Our starting design is an antibody Fv, modelled against a PH domain-containing protein from Pseudomonas.

Target sequence: MTPAEREHDAQLAEAYWATRERKTFAVDMAAGDGRKTTYHRTIYVRASTAQEATDWAREHRSMFNTPKQVGFRARLAGPMELGCTAR

Starting design: VH: EVQLQESGAELVRPGTSVKMSCKAAGYTFTSHYMGWVKQRPGHGLEWIGDIYPGTGGANYNEKFKGKATLTADTSSSTAYMQLSSLTSEDSALYYCARESWSIPFAYAYWGQGTLVTVSA VL: DIVMTQSPASLSASVGETVTITCRASENIESYLTWYQQKQGKSPQLLVYNANKLAEGVPSRFSGSGSGTQFSLKINSLQPEDFGSYYCQHFFHTPLTFGTGTKLEIK

In silico complex, binder last:
């Protein structure tokens, strides 16, 4: 192996191990006018951390027809809610 | 009307544990994050963590991992925080606060606070 | 963790003056910033959400501004009931850290 090939293999190994620690996060997305909730949706994101799940949802917000100002909160998905969500 | 009623003041010895409660009313308890906030007299606010009562999933500030344990009892609509291995640094006023979707996720509703005093 | 730094730490002002309190985030938090007022002996109360939107019932003499890393709370024509402590908090991602606080004394 050349030095460049060894460096590339190390980068692939890092990506591989990252995917082995992924969890299902529930990301709540919400918006309102300060009094009434005008939007609320929960999506499920495979990620390693709550921050990663939230960042993914924020980057892809247009896919979910979110309002211009939407908030995000991630939590580990519960076993009951995963049982109610088909894979 | 949303109400958060915290448990009464605690006078406890160092090295022991204390468990305080936050009873919720006026909303669907299982559908909103409940946050916990520490305030020492004359100091600012510190975020301890939060819990989603519908699943019991909690997020912790790393500073409070091992110190604080957040739980919820959905049958009584009550959130709990336990503090372990108490020291004088744990003497503080502790708030529960509920997120609101309409402002999204900022704390619109606060309990009155639970005062914990740790003394020998 | 996102560190939230408020300035000034304390401030004295007379009734009728205009004051500005600042909050700086160590990372870009877009507009995911709230302001709270805490009067002595009371729980915090929400003033501003999403950086610049007033909570219900908050007088229009309060205004919030900023985005990214730099935020301000402005209080026009101070009233006696405005004294107390003011805190910012971000809700960009956990931990949802608070600012260091600003004590406003009327005089």

Residues are numbered sequentially along each chain. Every structure and outcome here comes from prediction, with nothing measured at the bench.

Heavy CDR-H3 lies across the target's strands and the loop around G34. Heavy D50 and E99 form salt bridges with target R73, while light E56 and E30 pair with target R35 and R61. Each trial modifies the incumbent, the best design so far.

## Trial 1: Heavy 102, light 32 and 91

Heavy S102Q + light Y32F + light F91M is predicted to weaken binding. Heavy Q102 keeps serine's contacts, and light 91 still just grazes target F72. Light F32 touches target V70 but loses tyrosine's hydrogen bond to that backbone and its packing on F72. That loss may matter, even with light N50 newly bonding to target Q69, but no change is isolated.

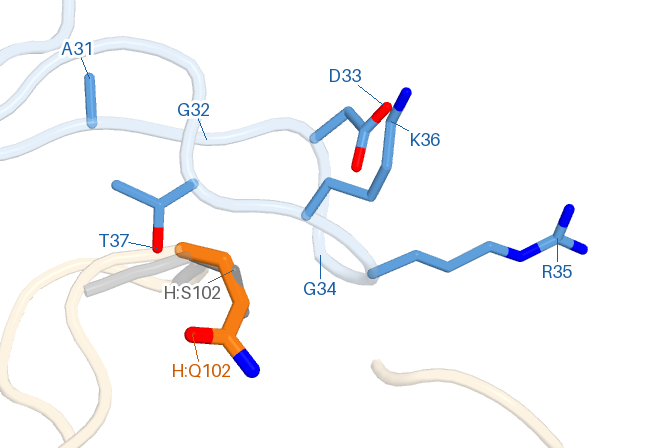
Heavy S102Q near target G34, R35 and K36, overlaid on the new pose, with the old side chain gray, the new orange and target residues blue. In every panel, a dashed line is a polar contact in that particular model; the description keeps to bonds found in a majority of the models.

## Trial 2: Light 91

Light F91R underperforms badly in silico. The CDR-L3 phenylalanine only brushes target F72, yet arginine leaves no reliable pose. Added positive charge may be awkward against this arginine-rich surface.

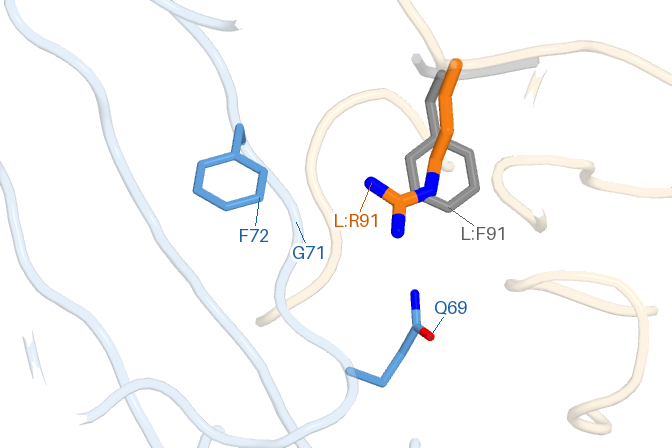
Light F91R laid onto the earlier pose, near target Q69, G71 and F72.

## Trial 3: Heavy 102

Heavy S102W is predicted to be strongly deleterious. Serine lies against target G34, R35 and K36, bonding backbone to backbone with G34. Glutamine preserved that arrangement, but tryptophan yields no convincing complex, perhaps because its rigid rings need too much room.

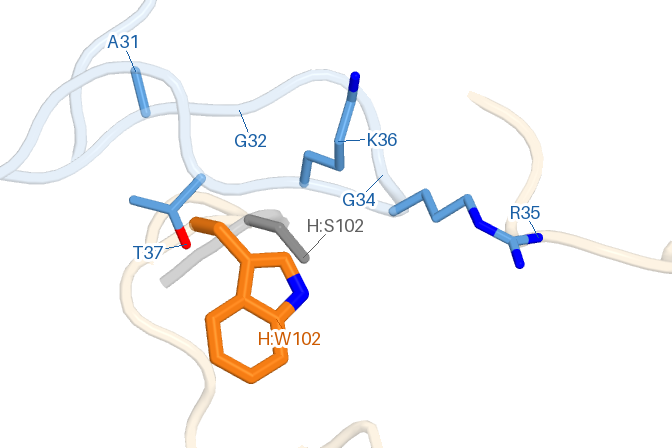
Heavy S102W laid onto the earlier pose, beside target G34 through T37.

## Trial 4: Light 94

Light T94D is predicted to weaken binding sharply. Threonine sits at the fringe of target Q51 and R73. Aspartate could in principle pair with that arginine, but the model cannot place this variant with confidence.

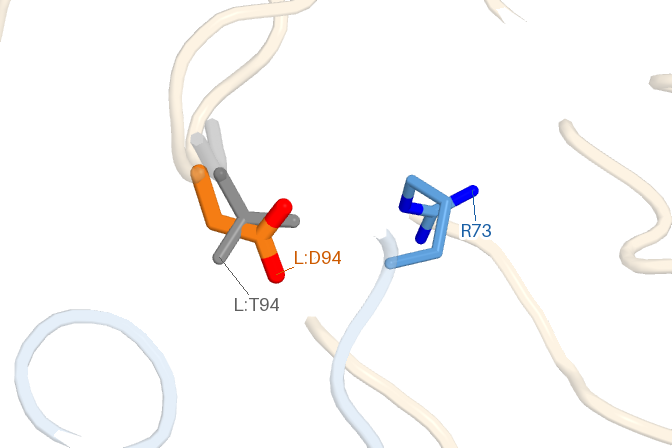
Light T94D laid onto the earlier pose, near target R73.

## Trial 5: Heavy 33 and 57, light 91

Heavy Y33F + heavy G57E + light F91R outperforms by a wide margin in silico and becomes the incumbent. In CDR-H1, heavy F33 gives up a hydrogen bond to target D28 but stays against R73 and R75. In CDR-H2, where glycine had no steady contact, heavy E57 packs against target R75 and L76 and hydrogen-bonds to the L76 backbone. Light N50 also bonds to the backbone of target Q69.

Light R91, so costly alone, comes along despite sitting near the like charge of target R73. The heavy changes may compensate for it, though this trial cannot divide the credit.

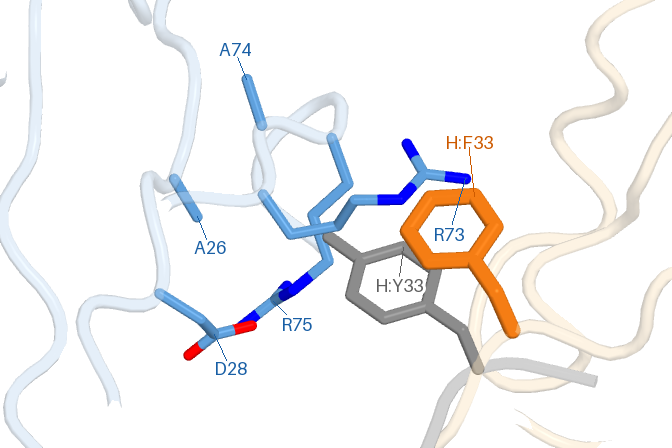
Heavy Y33F with target D28, R73 and R75.

## Trial 6: Light 56

Light E56N is predicted to weaken binding greatly. This CDR-L2 glutamate rests against target R35 in a salt bridge, whereas neutral asparagine holds no steady contact. The pose shifts, and light E30 loses its bridge to target R61, suggesting that the R35 pair anchors the light chain.

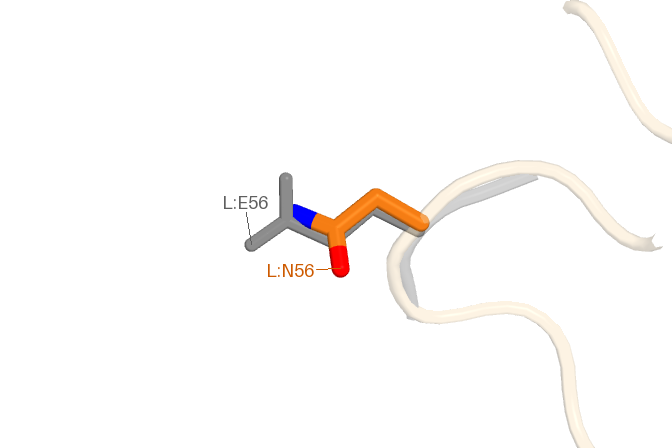
Light E56N overlaid on the new pose, with no target residue close enough to draw.

## Trial 7: Light 94

Light T94E is predicted to be highly deleterious. Threonine merely skims target R73, and the longer acid, like aspartate, gives no dependable pose. With heavy D50 and E99 already engaging R73, another carboxylate may be one too many.

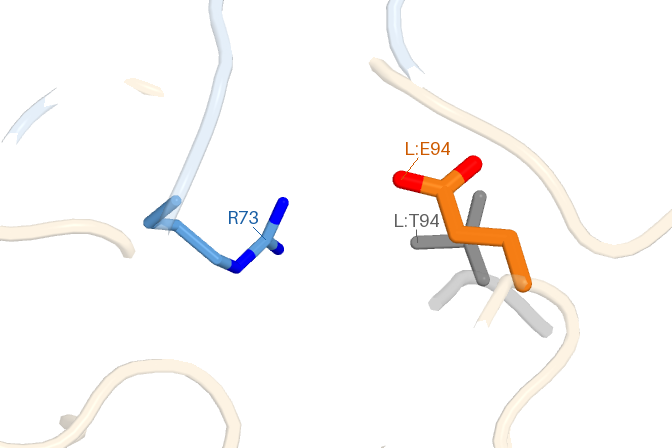
Light T94E laid onto the earlier pose, near target R73.

## Trial 8: Heavy 105

Heavy F105W underperforms in silico. Phenylalanine covers target D28, A30, G71, F72 and R73. Tryptophan keeps these and adds a hydrogen bond to the G71 backbone, so the contacts do not explain the decline.

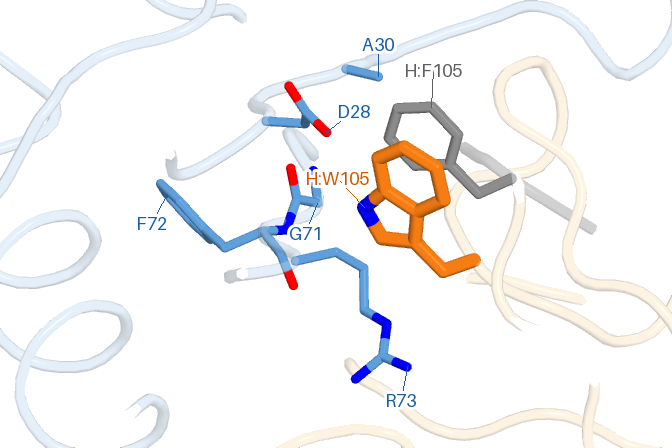
Heavy F105W against target D28, A30, G71, F72 and R73.

## Trial 9: Heavy 105

Heavy F105Y is predicted to weaken binding severely. One added hydroxyl on the ring covering those target strands leaves no credible pose. Together with tryptophan, this suggests a snug site that prefers a plain, nonpolar ring.

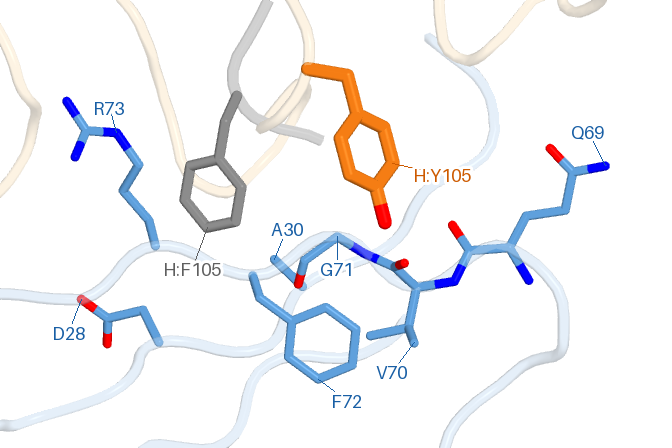
Heavy F105Y laid onto the earlier pose, near target D28, A30 and Q69 through R73.

## Trial 10: Light 93

Light H93Y underperforms heavily in silico. Histidine rests on Q51 in a target helix, and with tyrosine the model finds no secure placement. The larger ring may not fit there.

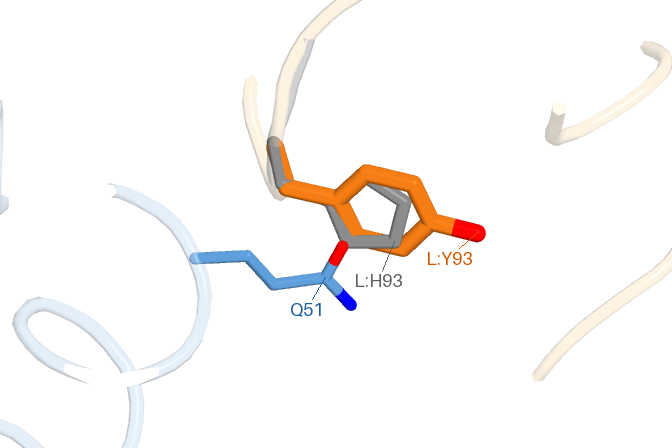
Light H93Y laid onto the earlier pose, beside target Q51.

## Trial 11: Heavy 33

The reversion heavy F33Y is predicted to be strongly deleterious. Phenylalanine lies against target R73 and R75, and restoring the hydroxyl makes the pose uncertain. Tyrosine was accommodated at the start, so the preference for F33 appears to depend on heavy E57, light R91 or both.

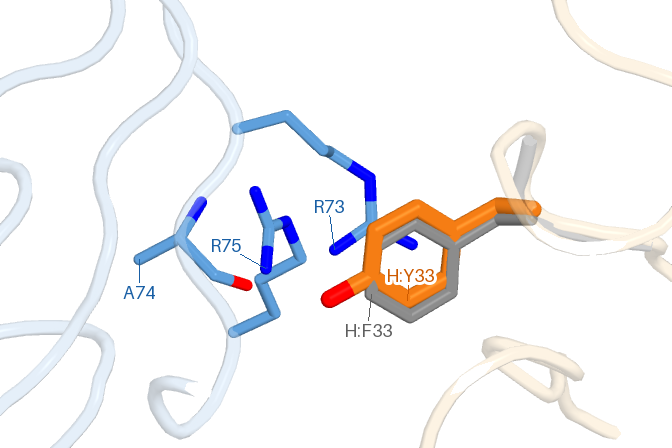
Heavy F33Y laid onto the earlier pose, by target R73, A74 and R75.

## Trial 12: Heavy 33

With heavy F33L, binding is predicted to weaken drastically. Leucine is also nonpolar, yet no trustworthy pose emerges. Target R73 and R75 may need a flat aromatic face to lie against.

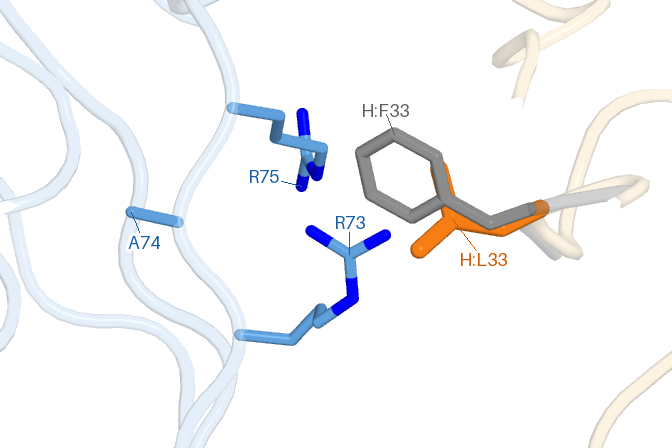
Heavy F33L laid onto the earlier pose, by target R73, A74 and R75.

## Trial 13: Heavy 55

Heavy T55D underperforms by a large margin in silico. The CDR-H2 threonine only grazes target L76 and G78, but aspartate leaves the complex poorly defined. Such faint contacts explain little, though repulsion from nearby heavy E57 is possible.

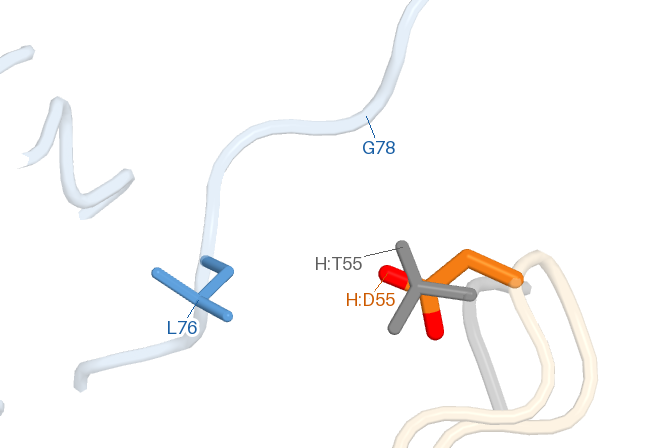
Heavy T55D laid onto the earlier pose, near target L76 and G78.

## Trial 14: Light 49

Light Y49A is predicted to be severely deleterious. This framework tyrosine covers target G34 and hydrogen-bonds to its backbone. Alanine has neither ring nor hydroxyl, which probably explains the lack of a reliable pose.

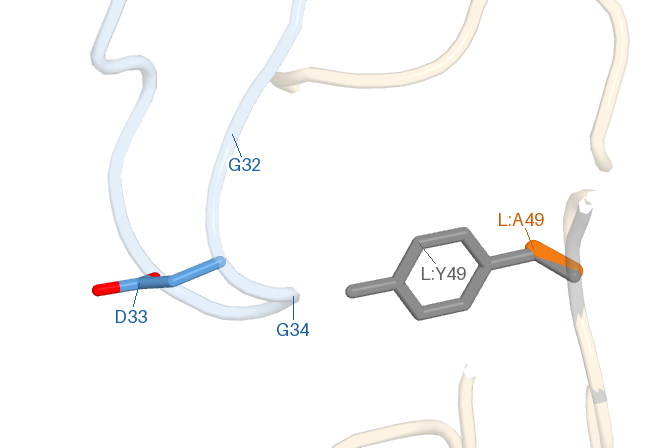
Light Y49A laid onto the earlier pose, beside target G32, D33 and G34.

## Trial 15: Heavy 103

Heavy I103V is predicted to strengthen binding and is carried forward. Both side chains pack against target G34, so the contacts leave the gain unexplained. Valine, one carbon smaller, may sit more easily against the loop.

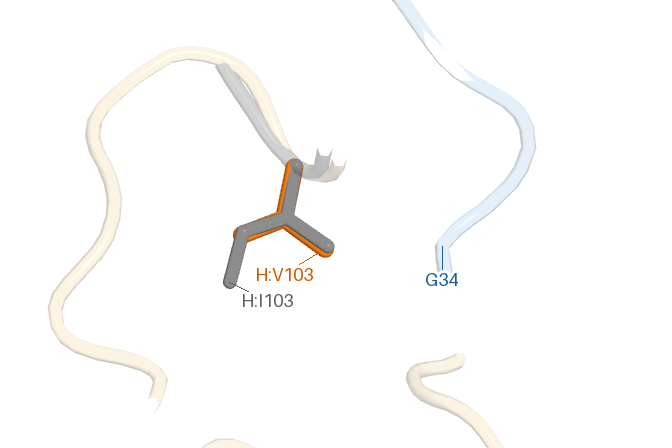
Heavy I103V against target G34.

## Trial 16: Heavy 104

Heavy P104L is predicted to be beneficial and joins the incumbent. Proline touches target A30 and A31, while leucine leaves A30, keeps A31 and reaches Q69, V70 and G71. This broader packing plausibly outweighs the loss of light N50's hydrogen bond to the target Q69 backbone.

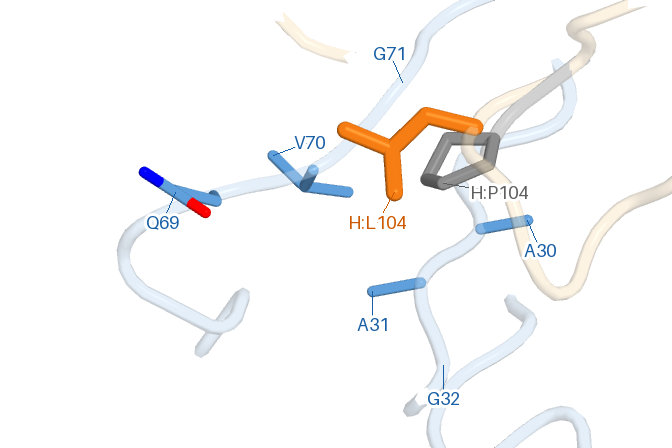
Heavy P104L among target A30, A31, Q69, V70 and G71.

## Trial 17: Light 53

Light K53Q is predicted to be neutral, so lysine stays. Both residues rest on target Q69, and glutamine adds a hydrogen bond to it. Light H93 also gains packing on target T54 and hydrogen bonds to D55 and R58. These polar links may merely replace bonds to water.

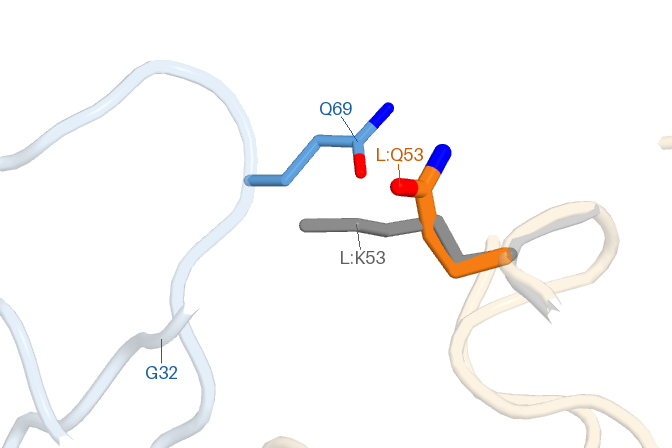
Light K53Q near target G32 and Q69.

## What the target wants

The best design carries heavy Y33F + G57E + I103V + P104L and light F91R. It far outperforms the start in silico, with a confidently modelled interface.

Final design: VH: EVQLQESGAELVRPGTSVKMSCKAAGYTFTSHFMGWVKQRPGHGLEWIGDIYPGTGEANYNEKFKGKATLTADTSSSTAYMQLSSLTSEDSALYYCARESWSVLFAYAYWGQGTLVTVSA VL: DIVMTQSPASLSASVGETVTITCRASENIESYLTWYQQKQGKSPQLLVYNANKLAEGVPSRFSGSGSGTQFSLKINSLQPEDFGSYYCQHRFHTPLTFGTGTKLEIK

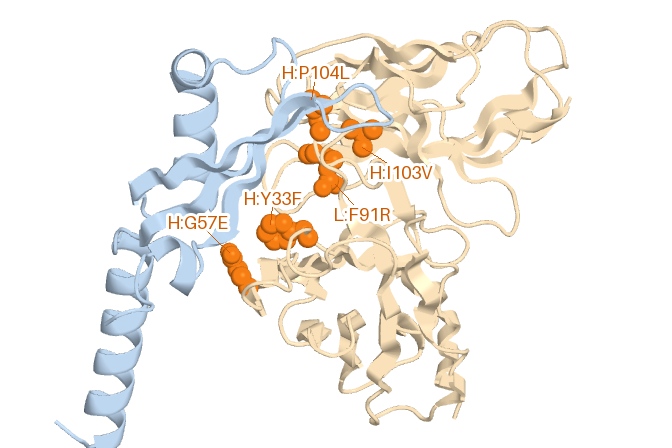
The final complex, with the target pale blue, the binder pale orange and changed side chains as orange spheres.

The predictions favor acids placed precisely against the target's arginines: heavy D50 and E99 at R73, and light E56 at R35. Heavy E57 reaches target R75 and L76, though its contribution is never isolated, and light R91 looks acceptable only in combination.

On the target's strands, they favor phenylalanine at heavy 33 and 105, with leucine at heavy 104. Around the G34 loop, they favor compact heavy S102 and V103, plus the ring and hydroxyl of light Y49. Light Y32, bonding to the target V70 backbone, also seems worth keeping.

They argue against extra acids at light 94 or heavy 55, and against bulkier aromatics at heavy 102, heavy 105 or light 93. Here, a well-fitting side chain appears to count for more than an extra hydrogen bond.